User: The target is a DUF2958 domain-containing protein from Spirochaetota.

Target sequence: MILLPLEIEEQIPLLYSTENYKPENVSVIIKYFYPCGSATWYVTEYSPADKLFFGFAELLRGEGELGYFSLAELSNFKDKYGIGIERDVNFSGCLLQVILNGKRP

Starting minibinder: SSLRENAPPETKERADELFAEVKRLKAEVAKNPDADVQLALIAAKAKAIKYIKDNPDLRKRGGVSFVYFDGRWERI

Structure prediction before any mutation:
Amino acid sequence: MILLPLEIEEQIPLLYSTENYKPENVSVIIKYFYPCGSATWYVTEYSPADKLFFGFAELLRGEGELGYFSLAELSNFKDKYGIGIERDVNFSGCLLQVILNGKRP
Amino acid sequence: SSLRENAPPETKERADELFAEVKRLKAEVAKNPDADVQLALIAAKAKAIKYIKDNPDLRKRGGVSFVYFDGRWERI
């Protein structure tokens, strides 16, 4: 699947553009997930120049945190069955505060 | 890099620890690309990149941001 369609890419705030906003005023635009595990990524910012996301990643059990991750890392991930990271096409967005408060829409 | 030369010693030590873990996991993925190992590498890189961005004294001058991977500075 295409992880970052152009129309979605154009809607993501640039890196650092939300750093001074409270989480209740920051939108989560994309959810990525690993279908064979619990790893999830909630994206709030993107740099087209660096192909770098900022958002909330919960990659290890109970260790969700804000950080940076690249489009390449998500695109290149493949497990032993050839299964990669997917974009949740049913994700309708949420505020970052929702994620930081422990919900996982 | 002039940024790294001027950074506080404890900041350099922490950056070295974070990127050493990235280097270790890159080698482990090369030997065993299991899903858990690949996810650990992604997590380690995310933490290392955030530390560099939170500590600008570690970055190169000139307005571009780089991270230290595998013995060299790479653009972020």

Advisor: All structures and binding outcomes here are computed predictions, untested by experiment.

User: Is predicted binding up, down or flat after the binder edits Leu39Gly and Lys50Ile?

Advisor: Down, sharply. Both sit in the binder's second helix, where Leu39 rests against the target's Ala39, Trp41 and Phe77, and Lys50 against its Leu66, Gly67 and Tyr68. The edited binder has no reliable placement. Glycine removes a hydrophobic side chain and tends to loosen helices, a plausible cause, though either edit could be responsible.

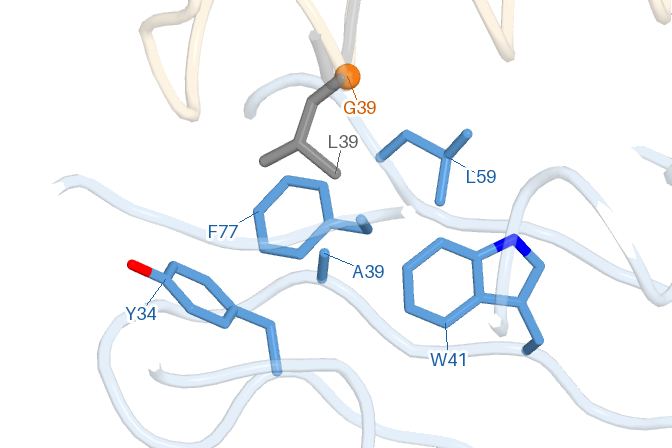
Leu39Gly is overlaid on the earlier pose near target Trp41 and Phe77, with the old side chain gray, the new orange and target residues blue. Here and below, any dashes link polar atoms that lie close in one sampled model; the text goes by what most predictions agree on, which may be fewer bonds.

User: Is binding predicted to be gained or reduced with Ala35Met and Lys50Glu?

Advisor: Greatly reduced. Ala35, also in the second helix, nestles against target Tyr34 and Phe77, and no convincing complex emerges after the edits. Methionine may crowd those rings, or the reversed charge at binder position 50 may be unwelcome.

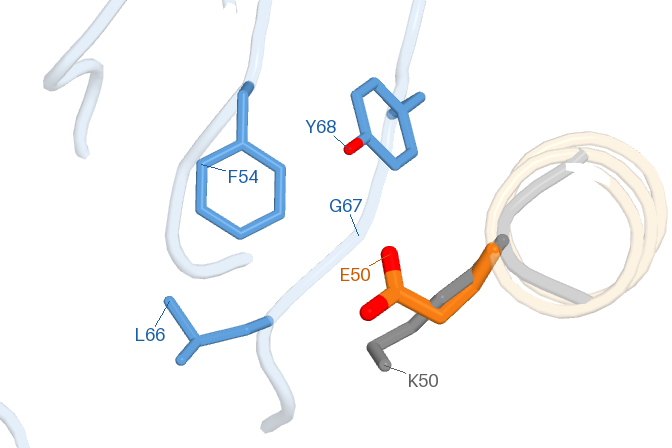
Lys50Glu is overlaid on the earlier pose beside target Leu66, Gly67 and Tyr68.

User: Rate Gln38Val with Ile42His: is the pair expected to help, hurt or be neutral?

Advisor: It hurts the prediction badly. Along the same helix, Gln38 touches target Phe77 and hydrogen-bonds to the backbone of target Lys78, while Ile42 meets target Leu59 and Glu73. Docking becomes uncertain, perhaps because valine's side chain cannot hydrogen-bond and histidine brings polarity beside a leucine.

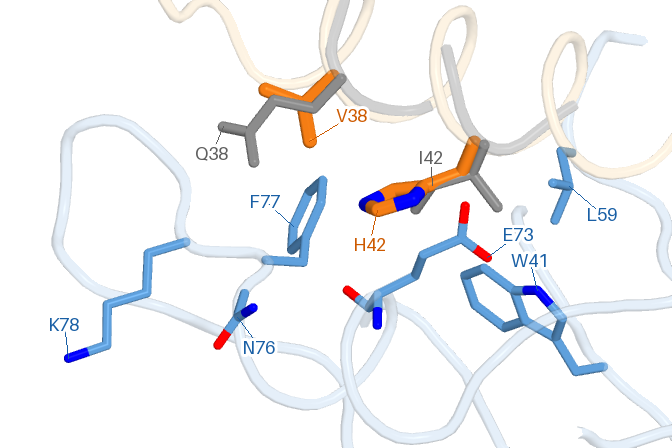
Ile42His and Gln38Val are superimposed on the earlier pose near target Leu59, Glu73, Phe77 and Lys78.

User: Up, down or flat after Gln38Met and Lys45Met?

Advisor: Predicted binding is far down. Lys45, on the second helix, forms a salt bridge with target Glu73. Methionine can replace neither that charge nor the amide of binder Gln38, which may be why the design finds no settled position.

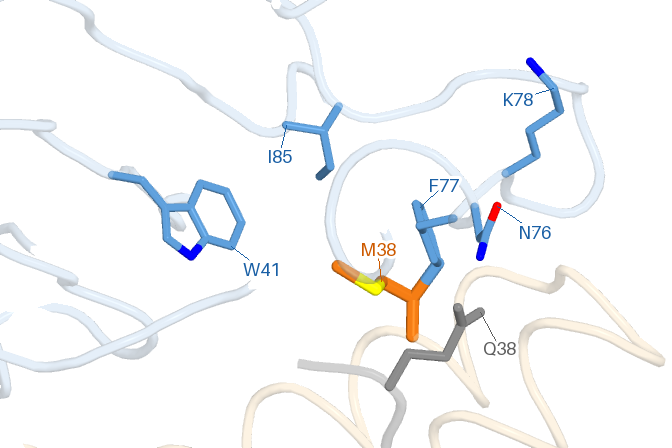
Gln38Met appears with target Trp41, Phe77 and Lys78.

User: Is binding gained or reduced with Gln38Leu alone?

Advisor: Heavily reduced, in the prediction. This single edit leaves the binder without a dependable pose. Leucine is similar in size to glutamine but nonpolar, suggesting that the hydrogen bond to the target's Lys78 backbone matters.

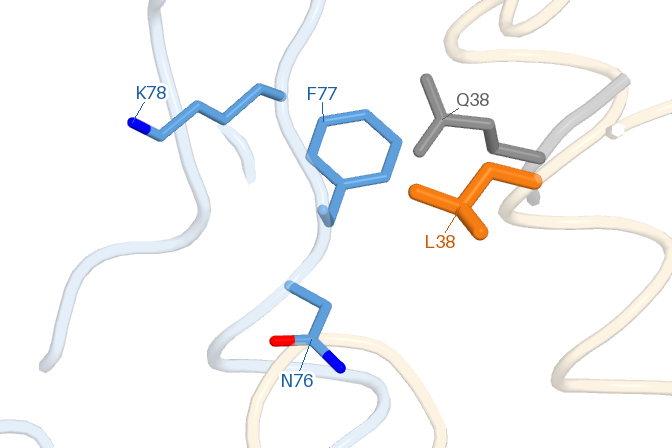
Gln38Leu is laid over the earlier pose beside target Asn76, Phe77 and Lys78.

User: Does Ile42Val with Ile76Phe help, hurt or make no difference?

Advisor: It hurts modelled binding severely. Valine shortens the side chain that reaches target Leu59 and Glu73, whereas Ile76, at the binder's tail, has no lasting target contact. The complex becomes uncertain. Position 42 is the likelier cause, but it is not isolated.

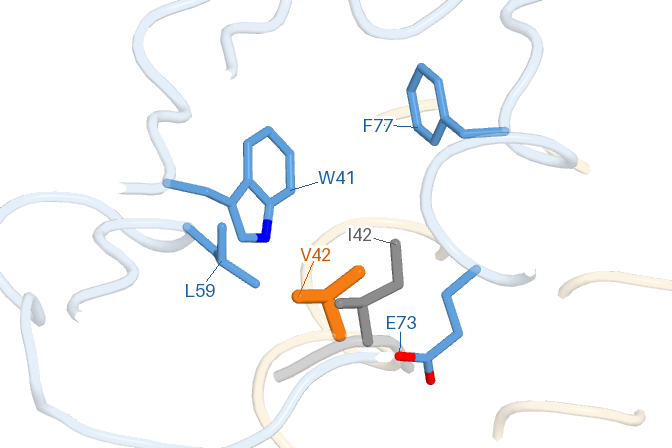
Ile42Val is overlaid on the earlier pose near target Leu59 and Glu73.

User: Is binding up, down or flat after Lys47Arg?

Advisor: Flat, as predicted here. Lys47, in the second helix, only grazes target Glu65. Arginine keeps the positive charge and lies more fully against that glutamate, with no clear benefit. The starting sequence remains the working design.

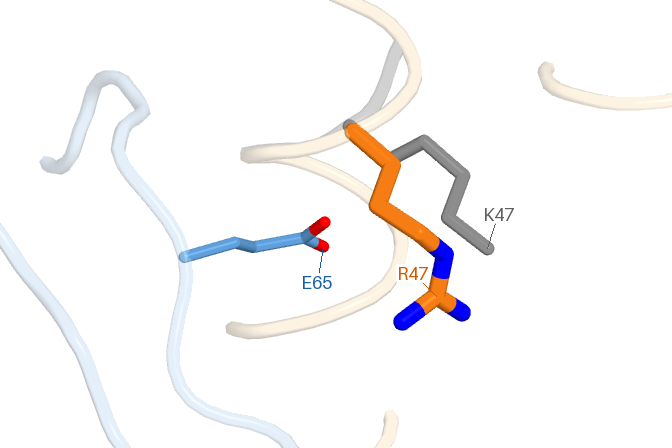
Lys47Arg is shown beside target Glu65.

User: Gained or reduced with Ile42Val and Arg75Lys?

Advisor: Expected binding is much reduced. Arg75, on the binder's second strand, makes no consistent target contact, and lysine preserves its charge, yet the binder cannot be placed reliably. Both designs with Val42 fare poorly, which suggests that isoleucine's extra carbon matters.

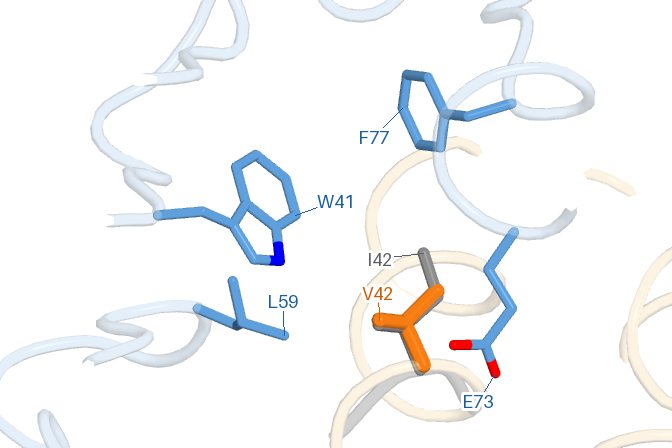
Ile42Val is superimposed on the earlier pose among target Trp41, Leu59, Glu73 and Phe77.

User: Rate Ala35Lys: helps, hurts or neutral?

Advisor: It hurts predicted binding greatly. Alanine fits against target Tyr34 and Phe77, while lysine yields no trustworthy arrangement. Together with the methionine design, this suggests that the aromatic patch prefers a small side chain.

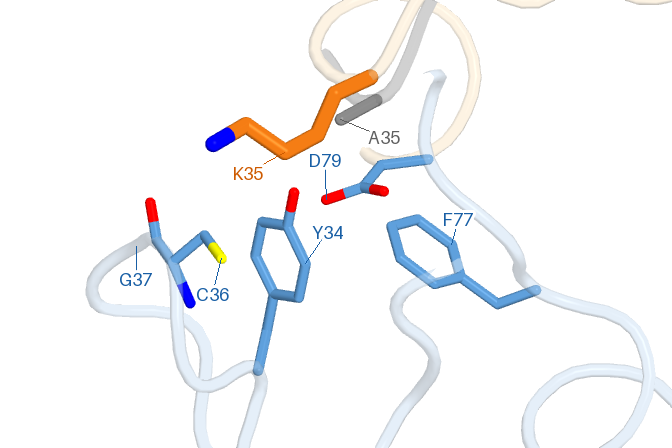
Ala35Lys is laid over the earlier pose near target Tyr34, Phe77 and Asp79.

User: Up, down or flat after Lys50His?

Advisor: Modelled binding is flat. Histidine keeps target Tyr68 but lets go of target Leu66 and Gly67. Binder Ala43 also leaves target Leu59, and binder Lys53 loses its hydrogen bond to target Tyr16. New contacts may compensate: binder Leu3 meets target Leu66 and forms a backbone hydrogen bond with target Glu19, while binder Arg4 touches target Tyr16. The edit is not kept.

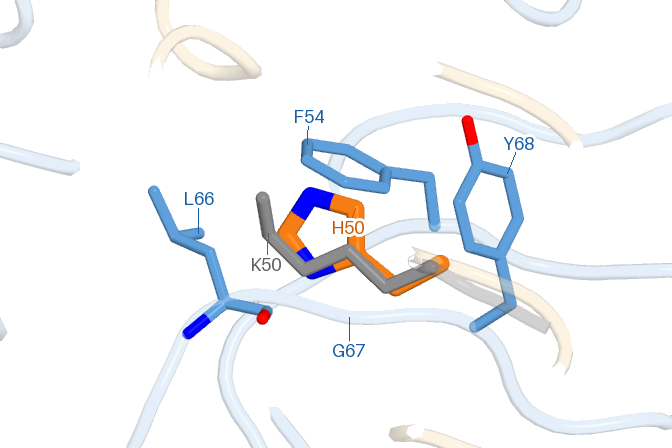
Lys50His appears with target Phe54, Leu66, Gly67 and Tyr68.

User: Is binding gained or reduced with Ile42Ala and Lys53Ala?

Advisor: Reduced, the prediction says. Lys53, late in the second helix, lies against target Tyr16 and Tyr68 and hydrogen-bonds to the former. With both alanines the pose is doubtful, probably because they lack the reach of the original side chains.

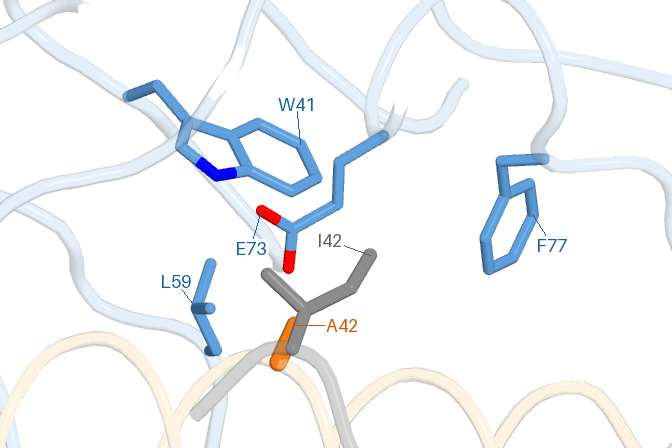
Ile42Ala is shown with target Trp41, Leu59, Glu73 and Phe77.

User: How do Ile49Leu and Lys53His rate: helpful, harmful or neutral?

Advisor: Helpful to predicted binding. Leu49, in the second helix, touches target Tyr68 as isoleucine does, and His53 retains lysine's tyrosine contacts and hydrogen bond. The binder shifts, bringing its Ala46 onto target Gly67 and its Ile42 off target Leu59. These contacts do not clearly explain the gain. Both edits enter the working design.

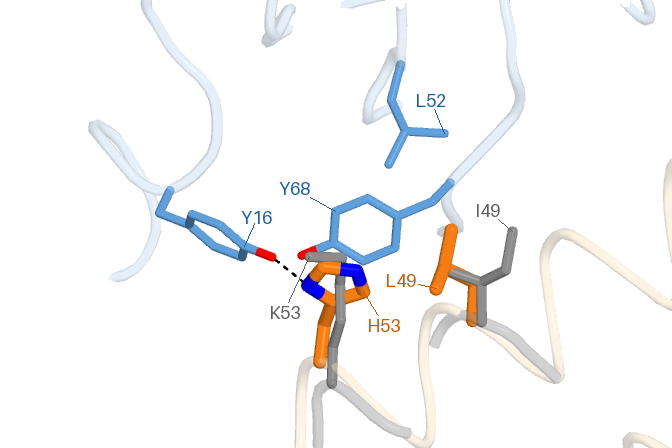
Lys53His and Ile49Leu appear beside target Tyr16, Leu52 and Tyr68.

User: Up, down or flat after Ala35Asp and Ala46Arg?

Advisor: Steeply down in the prediction. These helical alanines sit against target Phe77 and Gly67, respectively, and replacing them leaves no credible docking. Larger, charged side chains may be hard to accommodate at such close quarters.

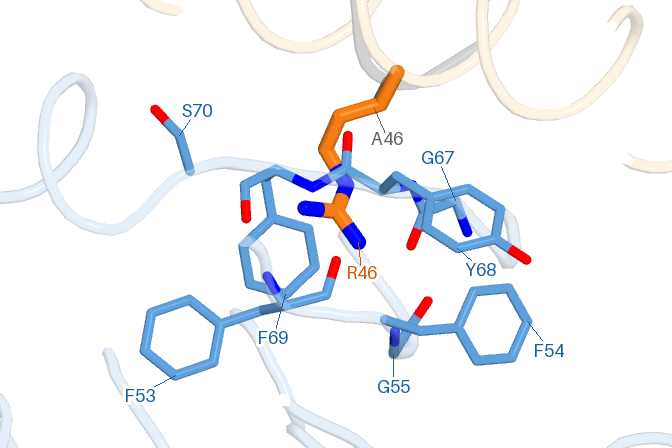
Ala46Arg is overlaid on the earlier pose near target Phe54, Gly67 and Tyr68.

User: Gained or reduced with Gln38Gly and Ala43Leu?

Advisor: Computed binding is reduced. In the second helix, Leu43 extends alanine's contact with target Leu59 to target Ala57 and Glu58, and binder Ile42 gains target Trp41. However, Gly38 loses the hydrogen bond to target Lys78 and only skims target Phe77, which binder Ala35 also leaves. The losses appear to outweigh the added packing.

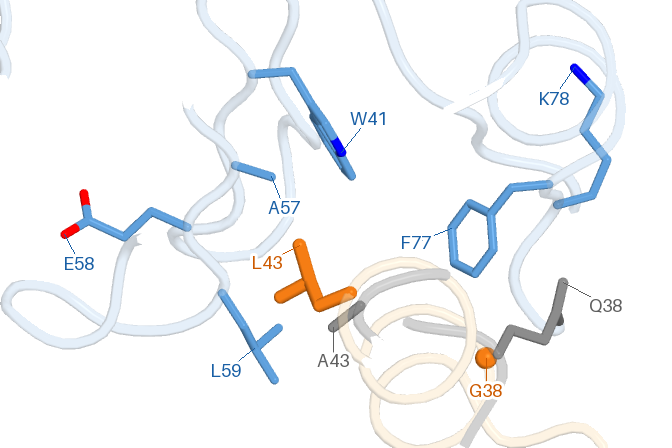
Ala43Leu and Gln38Gly are shown with target Ala57, Leu59, Phe77 and Lys78.

User: Rate Lys45Gln with Arg59Asn: helps, hurts or neutral?

Advisor: It hurts expected binding a great deal. Neutral glutamine cannot keep the salt bridge to target Glu73, while Arg59, in a binder loop, merely brushes target Tyr16. No clear pose remains, and the missing salt bridge seems the likelier reason.

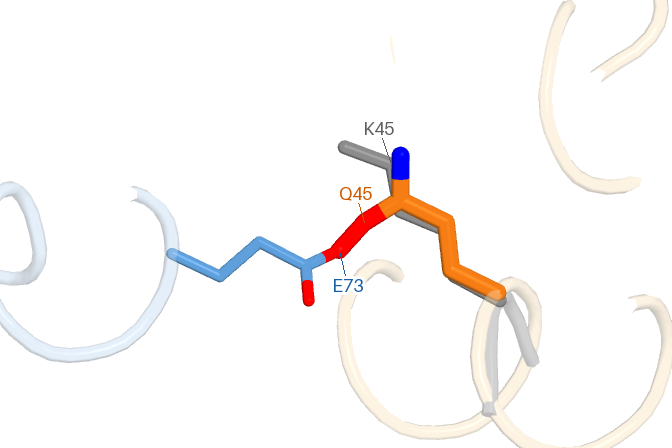
Lys45Gln appears beside target Glu73.

User: Is binding up, down or flat after Arg4Tyr?

Advisor: The prediction is flat. The binder shifts, but neither residue at this loop position holds a steady contact with the target. The working design keeps arginine.

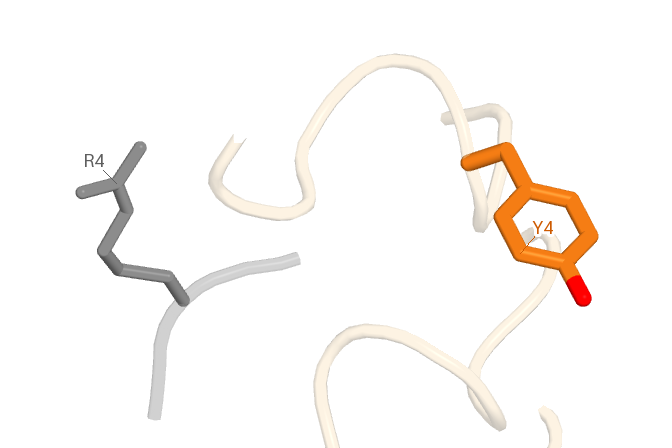
Arg4Tyr is shown with the old binder laid onto the new pose and no target residue close enough to draw.

User: Gained or reduced with Ala46Leu and Val64Ile?

Advisor: Gained, by a large predicted margin. Where Ala46 meets only target Gly67, leucine also reaches target Glu65 and Tyr68. In a binder loop, Ile64 settles against target Leu52 and Tyr68, where valine has no steady contact. As the pose adjusts, binder Ile42 picks up target Trp41 and Leu59, and binder His53 switches its hydrogen bond from target Tyr16 to Glu19. Fuller hydrophobic packing around target Tyr68 probably helps, though neither edit can be credited alone. Both join the working design.

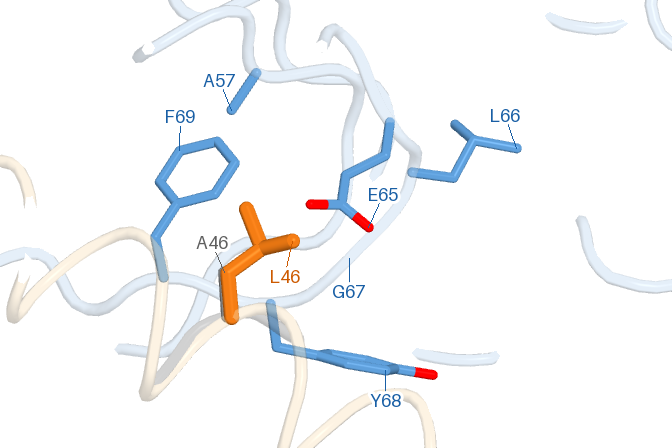
Ala46Leu appears with target Glu65, Gly67 and Tyr68.

User: Does Leu49Arg help, hurt or change nothing?

Advisor: It helps modelled binding. Arginine keeps leucine's contact with target Tyr68, hydrogen-bonds to that residue's backbone, touches target Leu52 and forms a salt bridge with target Glu73. Its long stem and charged tip seem to suit a hydrophobic patch with an acidic edge. Binder His53 also gains a hydrogen bond to target Tyr68, while binder Ile42 leaves target Trp41. The working design takes this edit.

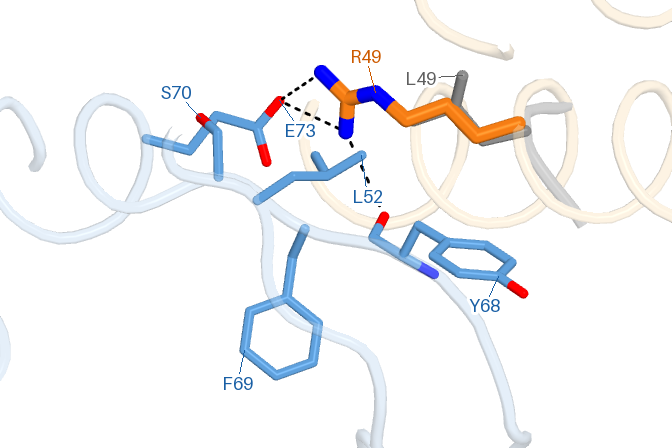
Leu49Arg is shown with target Leu52, Tyr68 and Glu73.

User: Up, down or flat after Leu46Ala and His53Glu?

Advisor: Predicted binding is far down. Ala46 keeps target Gly67 and Tyr68 but loses Glu65. Glu53 still touches target Tyr68, but trades histidine's hydrogen bonds to target Glu19 and Tyr68 for one to Tyr16. The binder moves: its Leu3 reaches target Leu96 and its Arg4 target Glu19 and Glu45, while its Ile42 leaves target Leu59 and its Ile64 leaves target Leu52 and Tyr68. Lost central packing may explain the drop, and neither edit is kept.

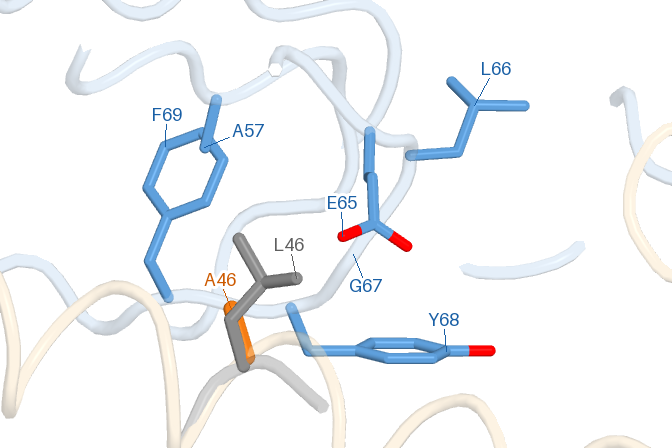
Leu46Ala appears beside target Glu65, Gly67 and Tyr68.

User: Which design is best overall?

Advisor: The working design with Ala46Leu, Ile49Arg, Lys53His and Val64Ile. Its interface is confidently modelled, and its predicted binding is far better than the start's.

Final sequence: SSLRENAPPETKERADELFAEVKRLKAEVAKNPDADVQLALIAAKLKARKYIHDNPDLRKRGGISFVYFDGRWERI

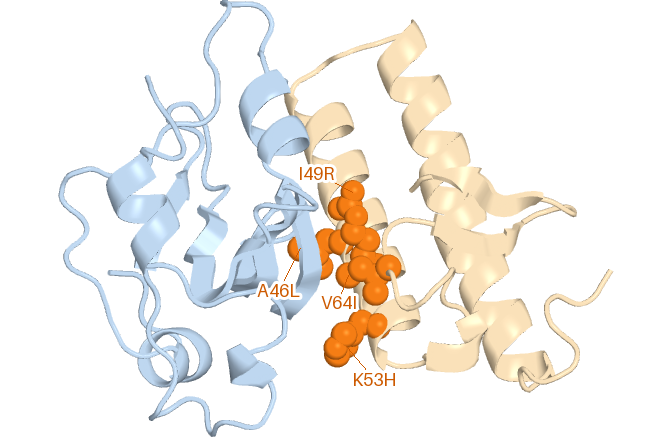
The final complex shows the target in pale blue and the binder in pale orange, with side chains that differ from the start as orange spheres.

User: What does this target want from a binder?

Advisor: The predictions favor an interface carried by the binder's second helix. Around target Phe77, they favor a small alanine at binder position 35, glutamine at 38 to hydrogen-bond with the target backbone, and a hydrophobic leucine at 39. Binder Ile42 and Ala43 cover target Leu59, and positive side chains at binder positions 45 and 49 pair with target Glu73.

Around target Tyr68, they favor the binder's hydrophobic Leu46 and loop residue Ile64, together with its Arg49 and His53, which both pack and hydrogen-bond. Binder positions 47 and 50 stay lysine, though the starting design tolerates arginine and histidine there, respectively.

The predictions argue most directly against lysine at binder position 35 and leucine at 38. With less certainty, because the edits come in pairs, they also disfavor shrinking 39, 42 or 46, neutralizing 45, placing arginine at 46, and putting acidic side chains at 35, 50 or 53.